# Fitting an antibody to a DUF1801 protein

How do you grip a surface that mixes oily side chains, acidic groups and exposed backbone? Each asks for a different partner, and any polar group we bury needs something to replace the water it loses. That is our problem at this site on a DUF1801 domain-containing protein from a Chloroflexia bacterium.

Here is the target: MVLPARQPTDLGAVFAAYRPILEPYIARMTVIQDNERGLYLNTRSVMKNRQPLFFASIAINKNYVSFHLFPVYMYPDLLDGFEDLAKRMQGASCFNFRKVDPDQVEGMRALVAAGYRRLETEGDIASDGGQPRQSETSGPSGP

And here is our starting antibody Fv: VH: EVQLVESGGGLVQPGGSLRLSCAASGYTFTDYAIHWVRQAPGKGLEWIGGIYPKFMGTIFSPKFKGRFTISADTSKNTAYLQMNSLRAEDTAVYYCARSGSLARFDYWGQGTLVTVSS VL: DIQMTQSPSSLSASVGDRVTITCRASSSISSKLLHWYQQKPGKAPKLLIYSASSLQSGVPSRFSGSRSGTDFTLTISSLQPEDFATYYCQQTKYGYTFGQGTKVEIK

Co-folded model of the target and the binder:
């Protein structure tokens, strides 16, 4: 059987391929949305402007799946070693996907893990089981 | 066409407050961060802070901690800089700039002048 | 904190000259996170080069950027009348800081 060359993009399948990247973090986060159209996670920290510190989201849009990862906005050097993903960014922290590419899935998994660890190291979130602290107000912290 | 327009500058006395606006158009407002940069007369560029409007996440230069706050209204495609307890050294042209990937400031407004003087 | 030190603070040059401006980071930063801006008197800054060596759309090819260690260099291969301006580098690894600027003037 030969698949039609012009089949529509299956964004549900794309979402299903990328959503597992965030699932390990759900228990540690405040879940704002969790349904067939999106997964949206805030940390439990509060920024100086009294807004929750956003972590990451995945959502189905009209023509692509958007993956937002806020640590990349806070700490742009996280993109060192992620050159292929960096080329795919839209705006300050968004990665748009129209199809499932296993290398990109694994790249995003690694980048999300690096982002989470960076938040811990910088003290933006509590290390496992500790009290969340307010985010520092400066841009990326030095070494 | 991407456009950023600052407004709200003017003359204010020391100790006073002022709110600047940055009205954005020509792109999806919530996909890009907006940053504030100031320039005192005859001096260089000084980064203040920024906001990512989709999530209201902010970052700040440590120098401006406490006196300045940044907010956004996504229904108006506008970011704001609230400045309190103003001092003479806050006299500057204030720019807003759009930040894309890798934190490059690819579009800038024309600036609004704030003068802090008795 | 990363300080960005530009040299020279100012220079005088003639149309057609090759001009080199250096920006030194106080500690290592990725080339991806170093950007150059041009500012003419009374105007907003304009992004010129991003990620150390990539030209922004619409920027003439006489502009180029490079890196050696912690030194980043902006080069104008043949200076034109419209290039007399102040040039700033910016790092975006820690605190989004700008260099202090380099003013390029007519000799």

Every structure and every shift in binding here comes from computation, not experiment. HC and LC mark the antibody's heavy and light chains, each numbered sequentially, and residues without either label belong to the target.

## Round 1: HC Gly100Glu and LC Tyr94Lys

We begin with HC Gly100Glu and LC Tyr94Lys. The glycine only grazes target Gly91 and Ala92, while the tyrosine rests on Pro140.

The pair is predicted to boost binding, so both changes stay. The glutamate hydrogen-bonds to the backbone of Gly91, and the lysine finds no lasting partner. That new bond may outweigh those lost from HC Asp31 to Ala92 and from HC Tyr52 to Ser93, but we cannot credit either change alone.

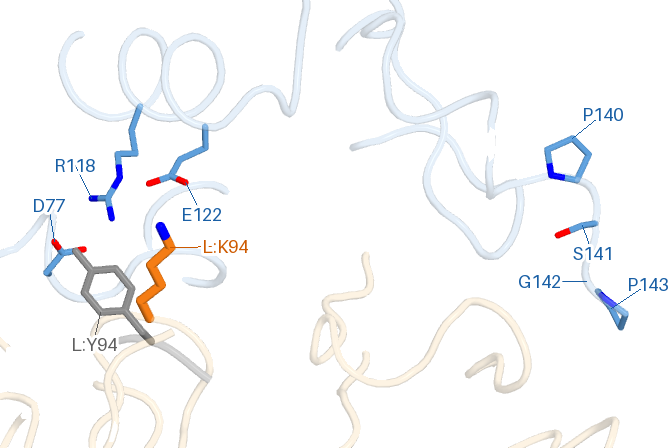
LC Tyr94Lys is shown with the old side chain gray, the new one orange, and target residues including Asp77, Glu122 and Pro140 blue. Throughout, dashed lines are the polar contacts of just the one model drawn; the text goes by what most predictions agree on, which may be fewer bonds.

## Round 2: HC Lys54Leu and LC Tyr96Phe

Next come HC Lys54Leu and LC Tyr96Phe. The lysine lies against target His68, while the tyrosine touches Pro76 and hydrogen-bonds to the backbone of Tyr73.

This variant ranks about level with the best design so far, and we leave it. Both replacements keep the packing. The tyrosine's hydrogen bond disappears, perhaps offset by a new one from HC Tyr52 to His68.

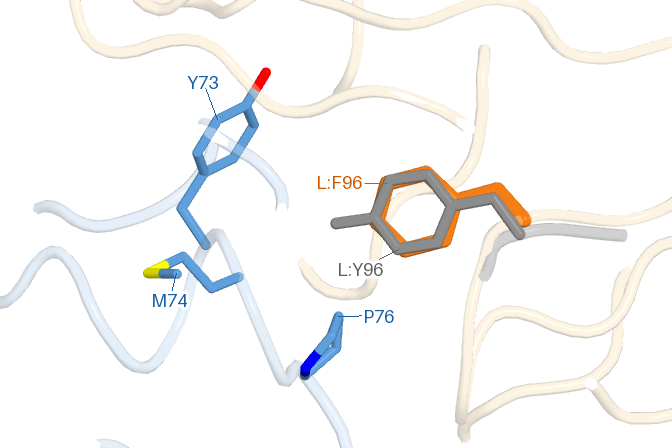
LC Tyr96Phe appears with target Tyr73, Met74 and Pro76.

## Round 3: HC Ile51Arg and HC Thr58Val

In CDR-H2 we have HC Ile51Arg and HC Thr58Val. The isoleucine brushes target Tyr73, and the threonine brushes Met47, Asn49 and Phe70.

The predicted effect is strongly negative. Although the arginine makes a backbone hydrogen bond with Tyr73, the antibody shifts, parting HC Tyr52 from Phe70 and breaking the bond from HC Met56 to Asn49. Perhaps this loop cannot house a long, charged side chain, though the valine may also contribute.

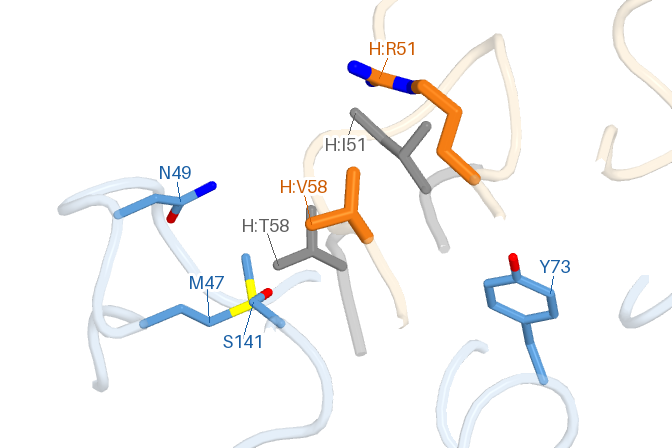
HC Ile51Arg and HC Thr58Val appear with target Met47, Asn49 and Tyr73.

## Round 4: LC Thr92Ile

LC Thr92Ile replaces a CDR-L3 threonine that hardly reaches target Pro76.

It outperforms the best design so far in silico, and we keep it. Isoleucine now settles against the proline ring, probably because its larger hydrocarbon side chain closes a gap.

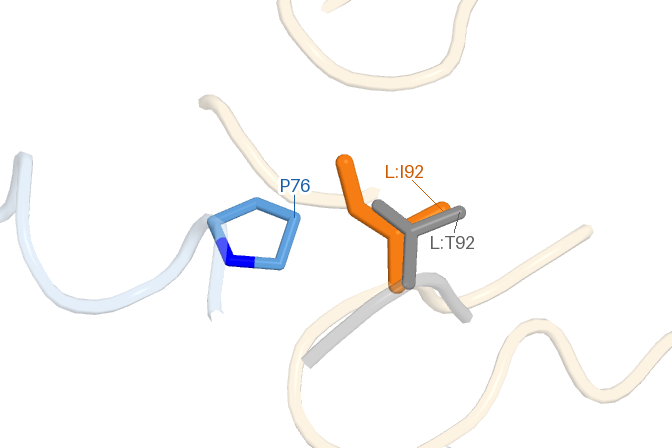
LC Thr92Ile is drawn beside target Pro76.

## Round 5: HC Gly50Gln and LC Ile92Leu

LC Ile92Leu swaps that partner of Pro76 for its isomer, while HC Gly50Gln replaces a glycine skimming target Tyr73.

The result ranks worse. Leucine largely loses touch with Pro76, suggesting that branching matters. Glutamine presses on Tyr73, which gains a hydrogen bond with HC Tyr52 but loses those with HC His35 and HC Ile51. Either disturbance could be responsible.

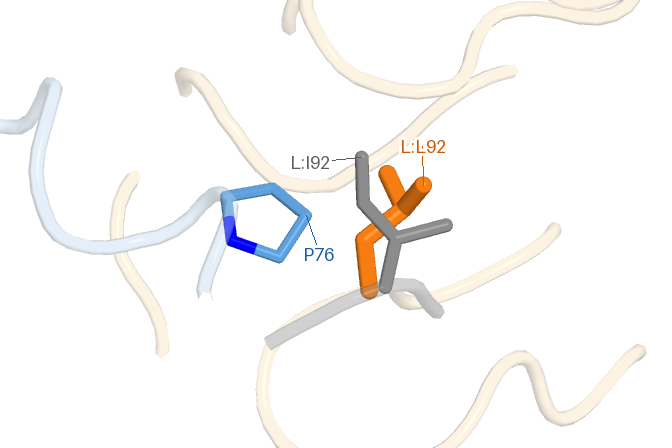
LC Ile92Leu is drawn beside target Pro76.

## Round 6: HC Leu102Thr

In CDR-H3, HC Leu102Thr replaces a leucine resting on target Leu79.

This change is predicted to diminish binding sharply. Threonine holds no stable contact, and LC Lys32 loses both its packing on Leu79 and its salt bridge to Asp80. The leucine seems to support a whole patch, which a shorter, polar residue cannot do.

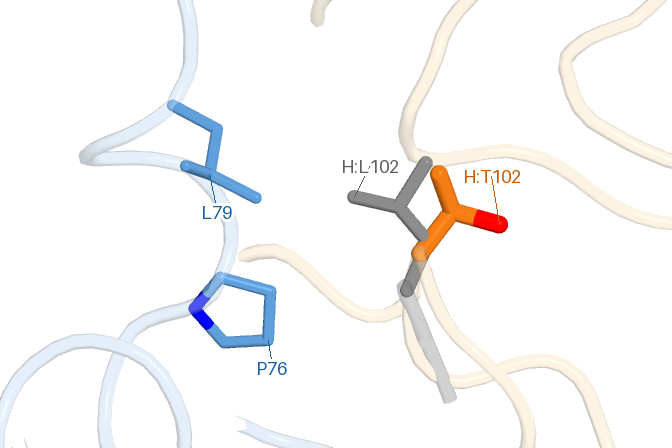
HC Leu102Thr appears with target Pro76 and Leu79.

## Round 7: HC Tyr52Glu and LC Gly95Ser

Now consider HC Tyr52Glu with LC Gly95Ser. The tyrosine touches target Phe70, Tyr73, Ala92 and Ser93, whereas the glycine has no regular partner.

Together they rank better, and both go forward. Glutamate still meets Tyr73 and Ala92 and adds a hydrogen bond to Ser93, while HC Phe55 now reaches Ser57. The new serine stays off the target. The polar bond is a plausible explanation, although an indirect effect of the serine remains possible.

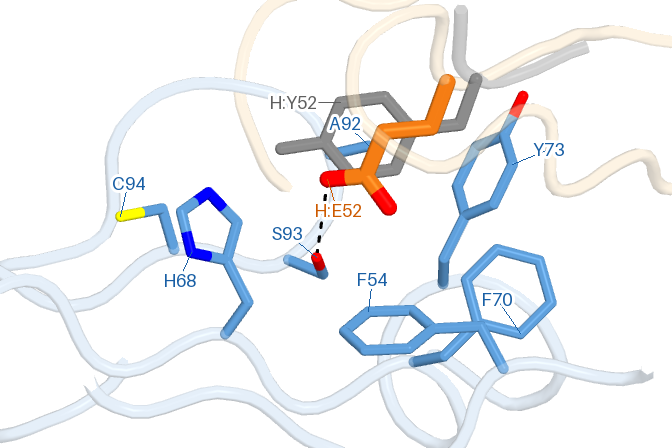
HC Tyr52Glu is shown among target residues including Phe70, Tyr73, Ala92 and Ser93.

## Round 8: HC Met56Gln

HC Met56Gln alters a residue that leans on target Gln51 and makes a backbone hydrogen bond with Asn49.

The predicted effect is neutral, so methionine stays. Glutamine keeps the Gln51 contact without the hydrogen bond, and new packing of HC Glu52 against Phe70 may compensate.

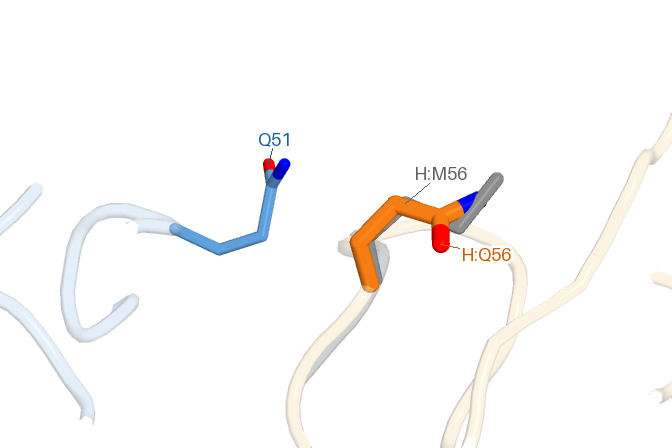
HC Met56Gln is drawn beside target Gln51.

## Round 9: HC Phe55Val and HC Met56Ser

HC Met56Ser revisits that partner of Gln51 and Asn49, alongside HC Phe55Val. The phenylalanine nestles among target Tyr40, Phe54, Ser57 and His68.

In silico, the pair underperforms. The antibody moves, valine loses Ser57 despite gaining a backbone hydrogen bond with Tyr40, and serine lets go of the target. Shrinking both side chains probably leaves this surface poorly filled.

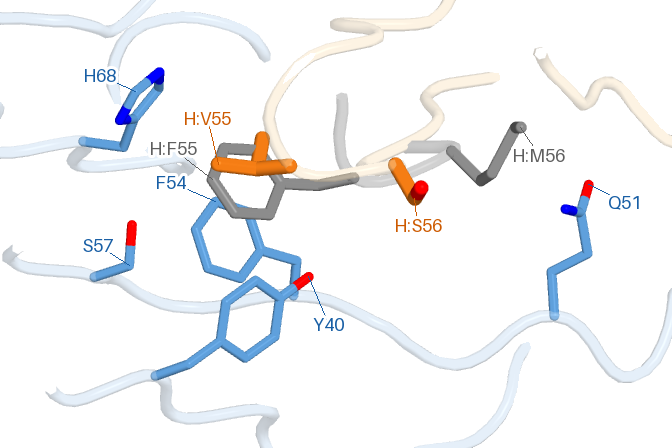
HC Phe55Val and HC Met56Ser appear with target Tyr40, Gln51, Phe54, Ser57 and His68.

## Round 10: HC Tyr32Trp and LC Ser95Gly

HC Tyr32Trp enlarges a CDR-H1 ring that just grazes target Gly91, and LC Ser95Gly reverts a residue with no lasting contact.

Predicted binding hardly changes, nor do the contacts, and neither change is kept. This hints that the glutamate mattered more in round 7, though the tryptophan prevents a clean comparison.

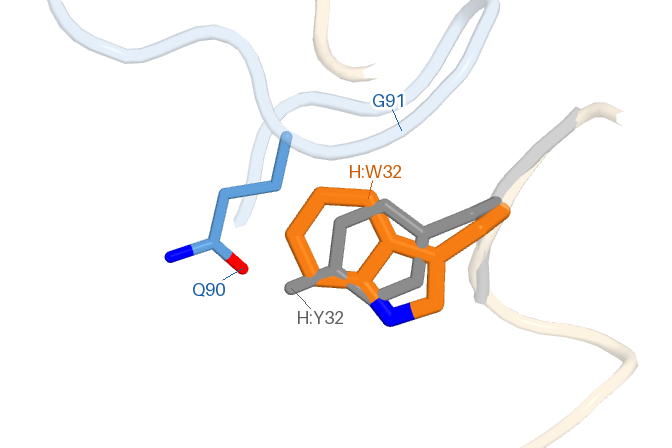
HC Tyr32Trp appears with target Gln90 and Gly91.

## Round 11: HC Gly57Glu and HC Ser99Asp

HC Gly57Glu and HC Ser99Asp each introduce an acid. The glycine lightly touches target Met47, Phe70 and Tyr73, and the serine has no stable contact.

This design ranks far worse. Glutamate meets Phe70 and bonds to the backbone of Phe54, while aspartate only skims the target. But the antibody shifts, breaking hydrogen bonds from HC Met56 and the HC Glu100 side chain. Crowding or the cost of burying charge may be to blame.

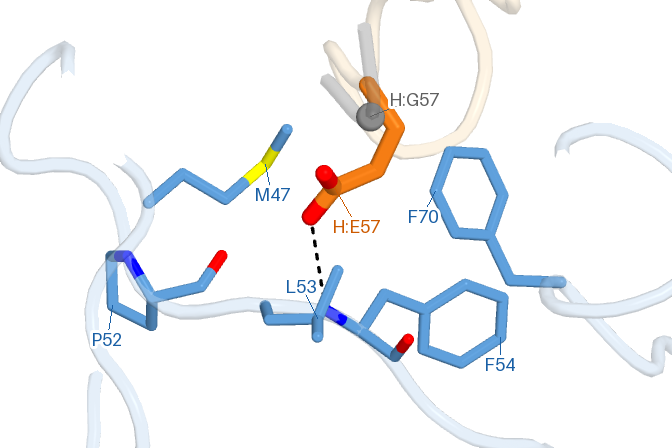
HC Gly57Glu is shown among target residues including Met47, Phe54 and Phe70.

## Round 12: HC Thr58Ile and HC Ser101Asp

Take HC Thr58Ile with HC Ser101Asp. The threonine brushes target Met47, Asn49 and Phe70, while the serine touches Met89 and pairs backbone to backbone with Gly91.

The combination underperforms badly in silico. Isoleucine gains packing on Met47 and Asn49, and aspartate keeps the serine's contacts, but HC Glu52 loses Ala92 and its bond to Ser93. The contacts only partly explain so large a drop.

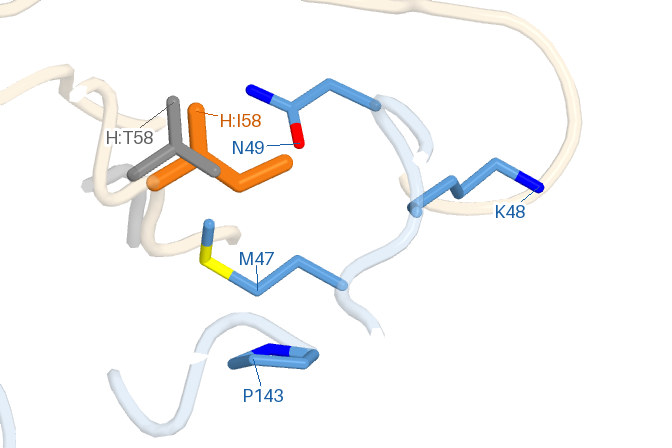
HC Thr58Ile appears with target Met47, Lys48 and Asn49.

## Round 13: LC Ser30Thr

In CDR-L1, LC Ser30Thr adds a methyl group to a residue hydrogen-bonded to target Asp80.

It ranks about the same, so serine stays. Threonine preserves the bond, and its extra packing on Asp80 apparently adds little.

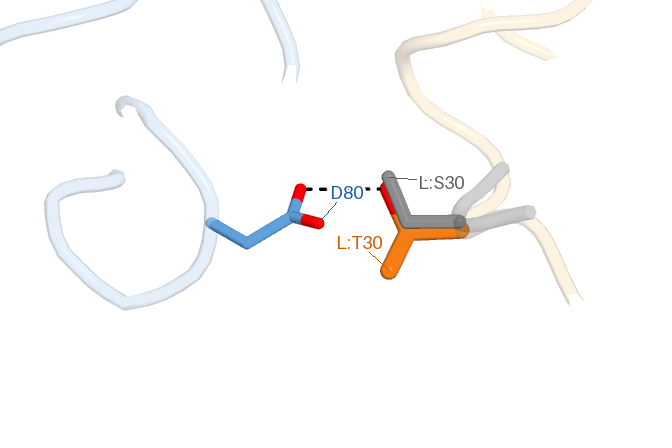
LC Ser30Thr is drawn beside target Asp80.

## Round 14: HC Ala33Leu and LC Lys93Arg

Here we have HC Ala33Leu and LC Lys93Arg. The alanine sits against target Tyr73, and the lysine against Asp77.

The pair is predicted to diminish binding greatly. Leucine touches Tyr73 and Ala92, but the antibody shifts and Tyr73 loses its bonds to HC His35 and HC Ile51, suggesting crowding. Arginine forms a salt bridge with Asp77, yet also approaches Arg118, which may repel it.

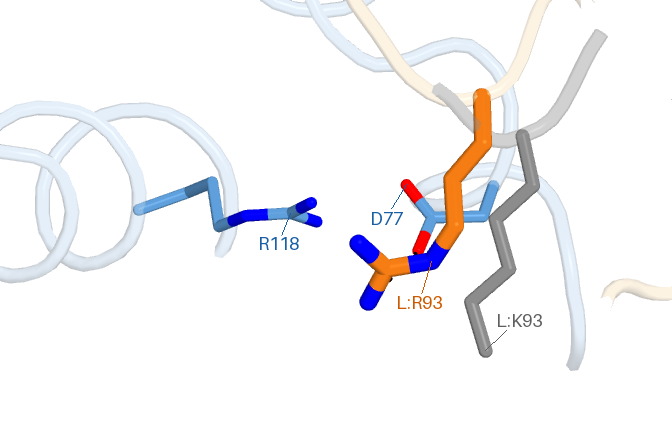
LC Lys93Arg appears with target Asp77 and Arg118.

## What this target wants

The best design is the one from round 7, which ranks far better than the start. It carries HC Tyr52Glu, HC Gly100Glu, LC Thr92Ile, LC Tyr94Lys and LC Gly95Ser.

Here is its sequence: VH: EVQLVESGGGLVQPGGSLRLSCAASGYTFTDYAIHWVRQAPGKGLEWIGGIEPKFMGTIFSPKFKGRFTISADTSKNTAYLQMNSLRAEDTAVYYCARSESLARFDYWGQGTLVTVSS VL: DIQMTQSPSSLSASVGDRVTITCRASSSISSKLLHWYQQKPGKAPKLLIYSASSLQSGVPSRFSGSRSGTDFTLTISSLQPEDFATYYCQQIKKSYTFGQGTKVEIK

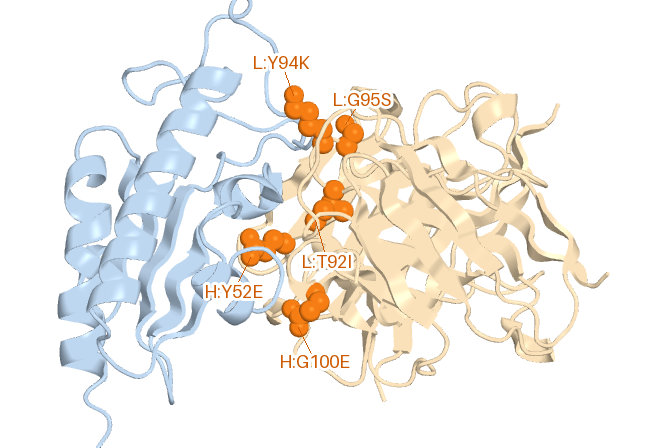
The final complex shows the target in pale blue, the antibody in pale orange and the changed side chains as orange spheres.

The predictions most clearly favor well-fitted hydrocarbon against the target's helical patch: HC Leu102 on Leu79 and LC Ile92 on Pro76, each tested alone against threonine. Nearby, the modelled interface uses the positive charge of LC Lys32 for Asp80 and Glu83, and a hydroxyl at LC position 30.

Less directly, through paired changes, the predictions favor a large ring at HC position 55 and hydrogen-bonding glutamates at HC positions 52 and 100, facing Ser93 and the Gly91 backbone. They also favor keeping HC Ala33 and HC Gly50 small, so that Tyr73 can reach HC His35.

They argue against shortening the hydrophobic anchors, crowding Tyr73 and, more tentatively, adding charge at HC positions 51, 57, 99 or 101. A new contact seems worth little here if it pushes the rest of the interface out of place.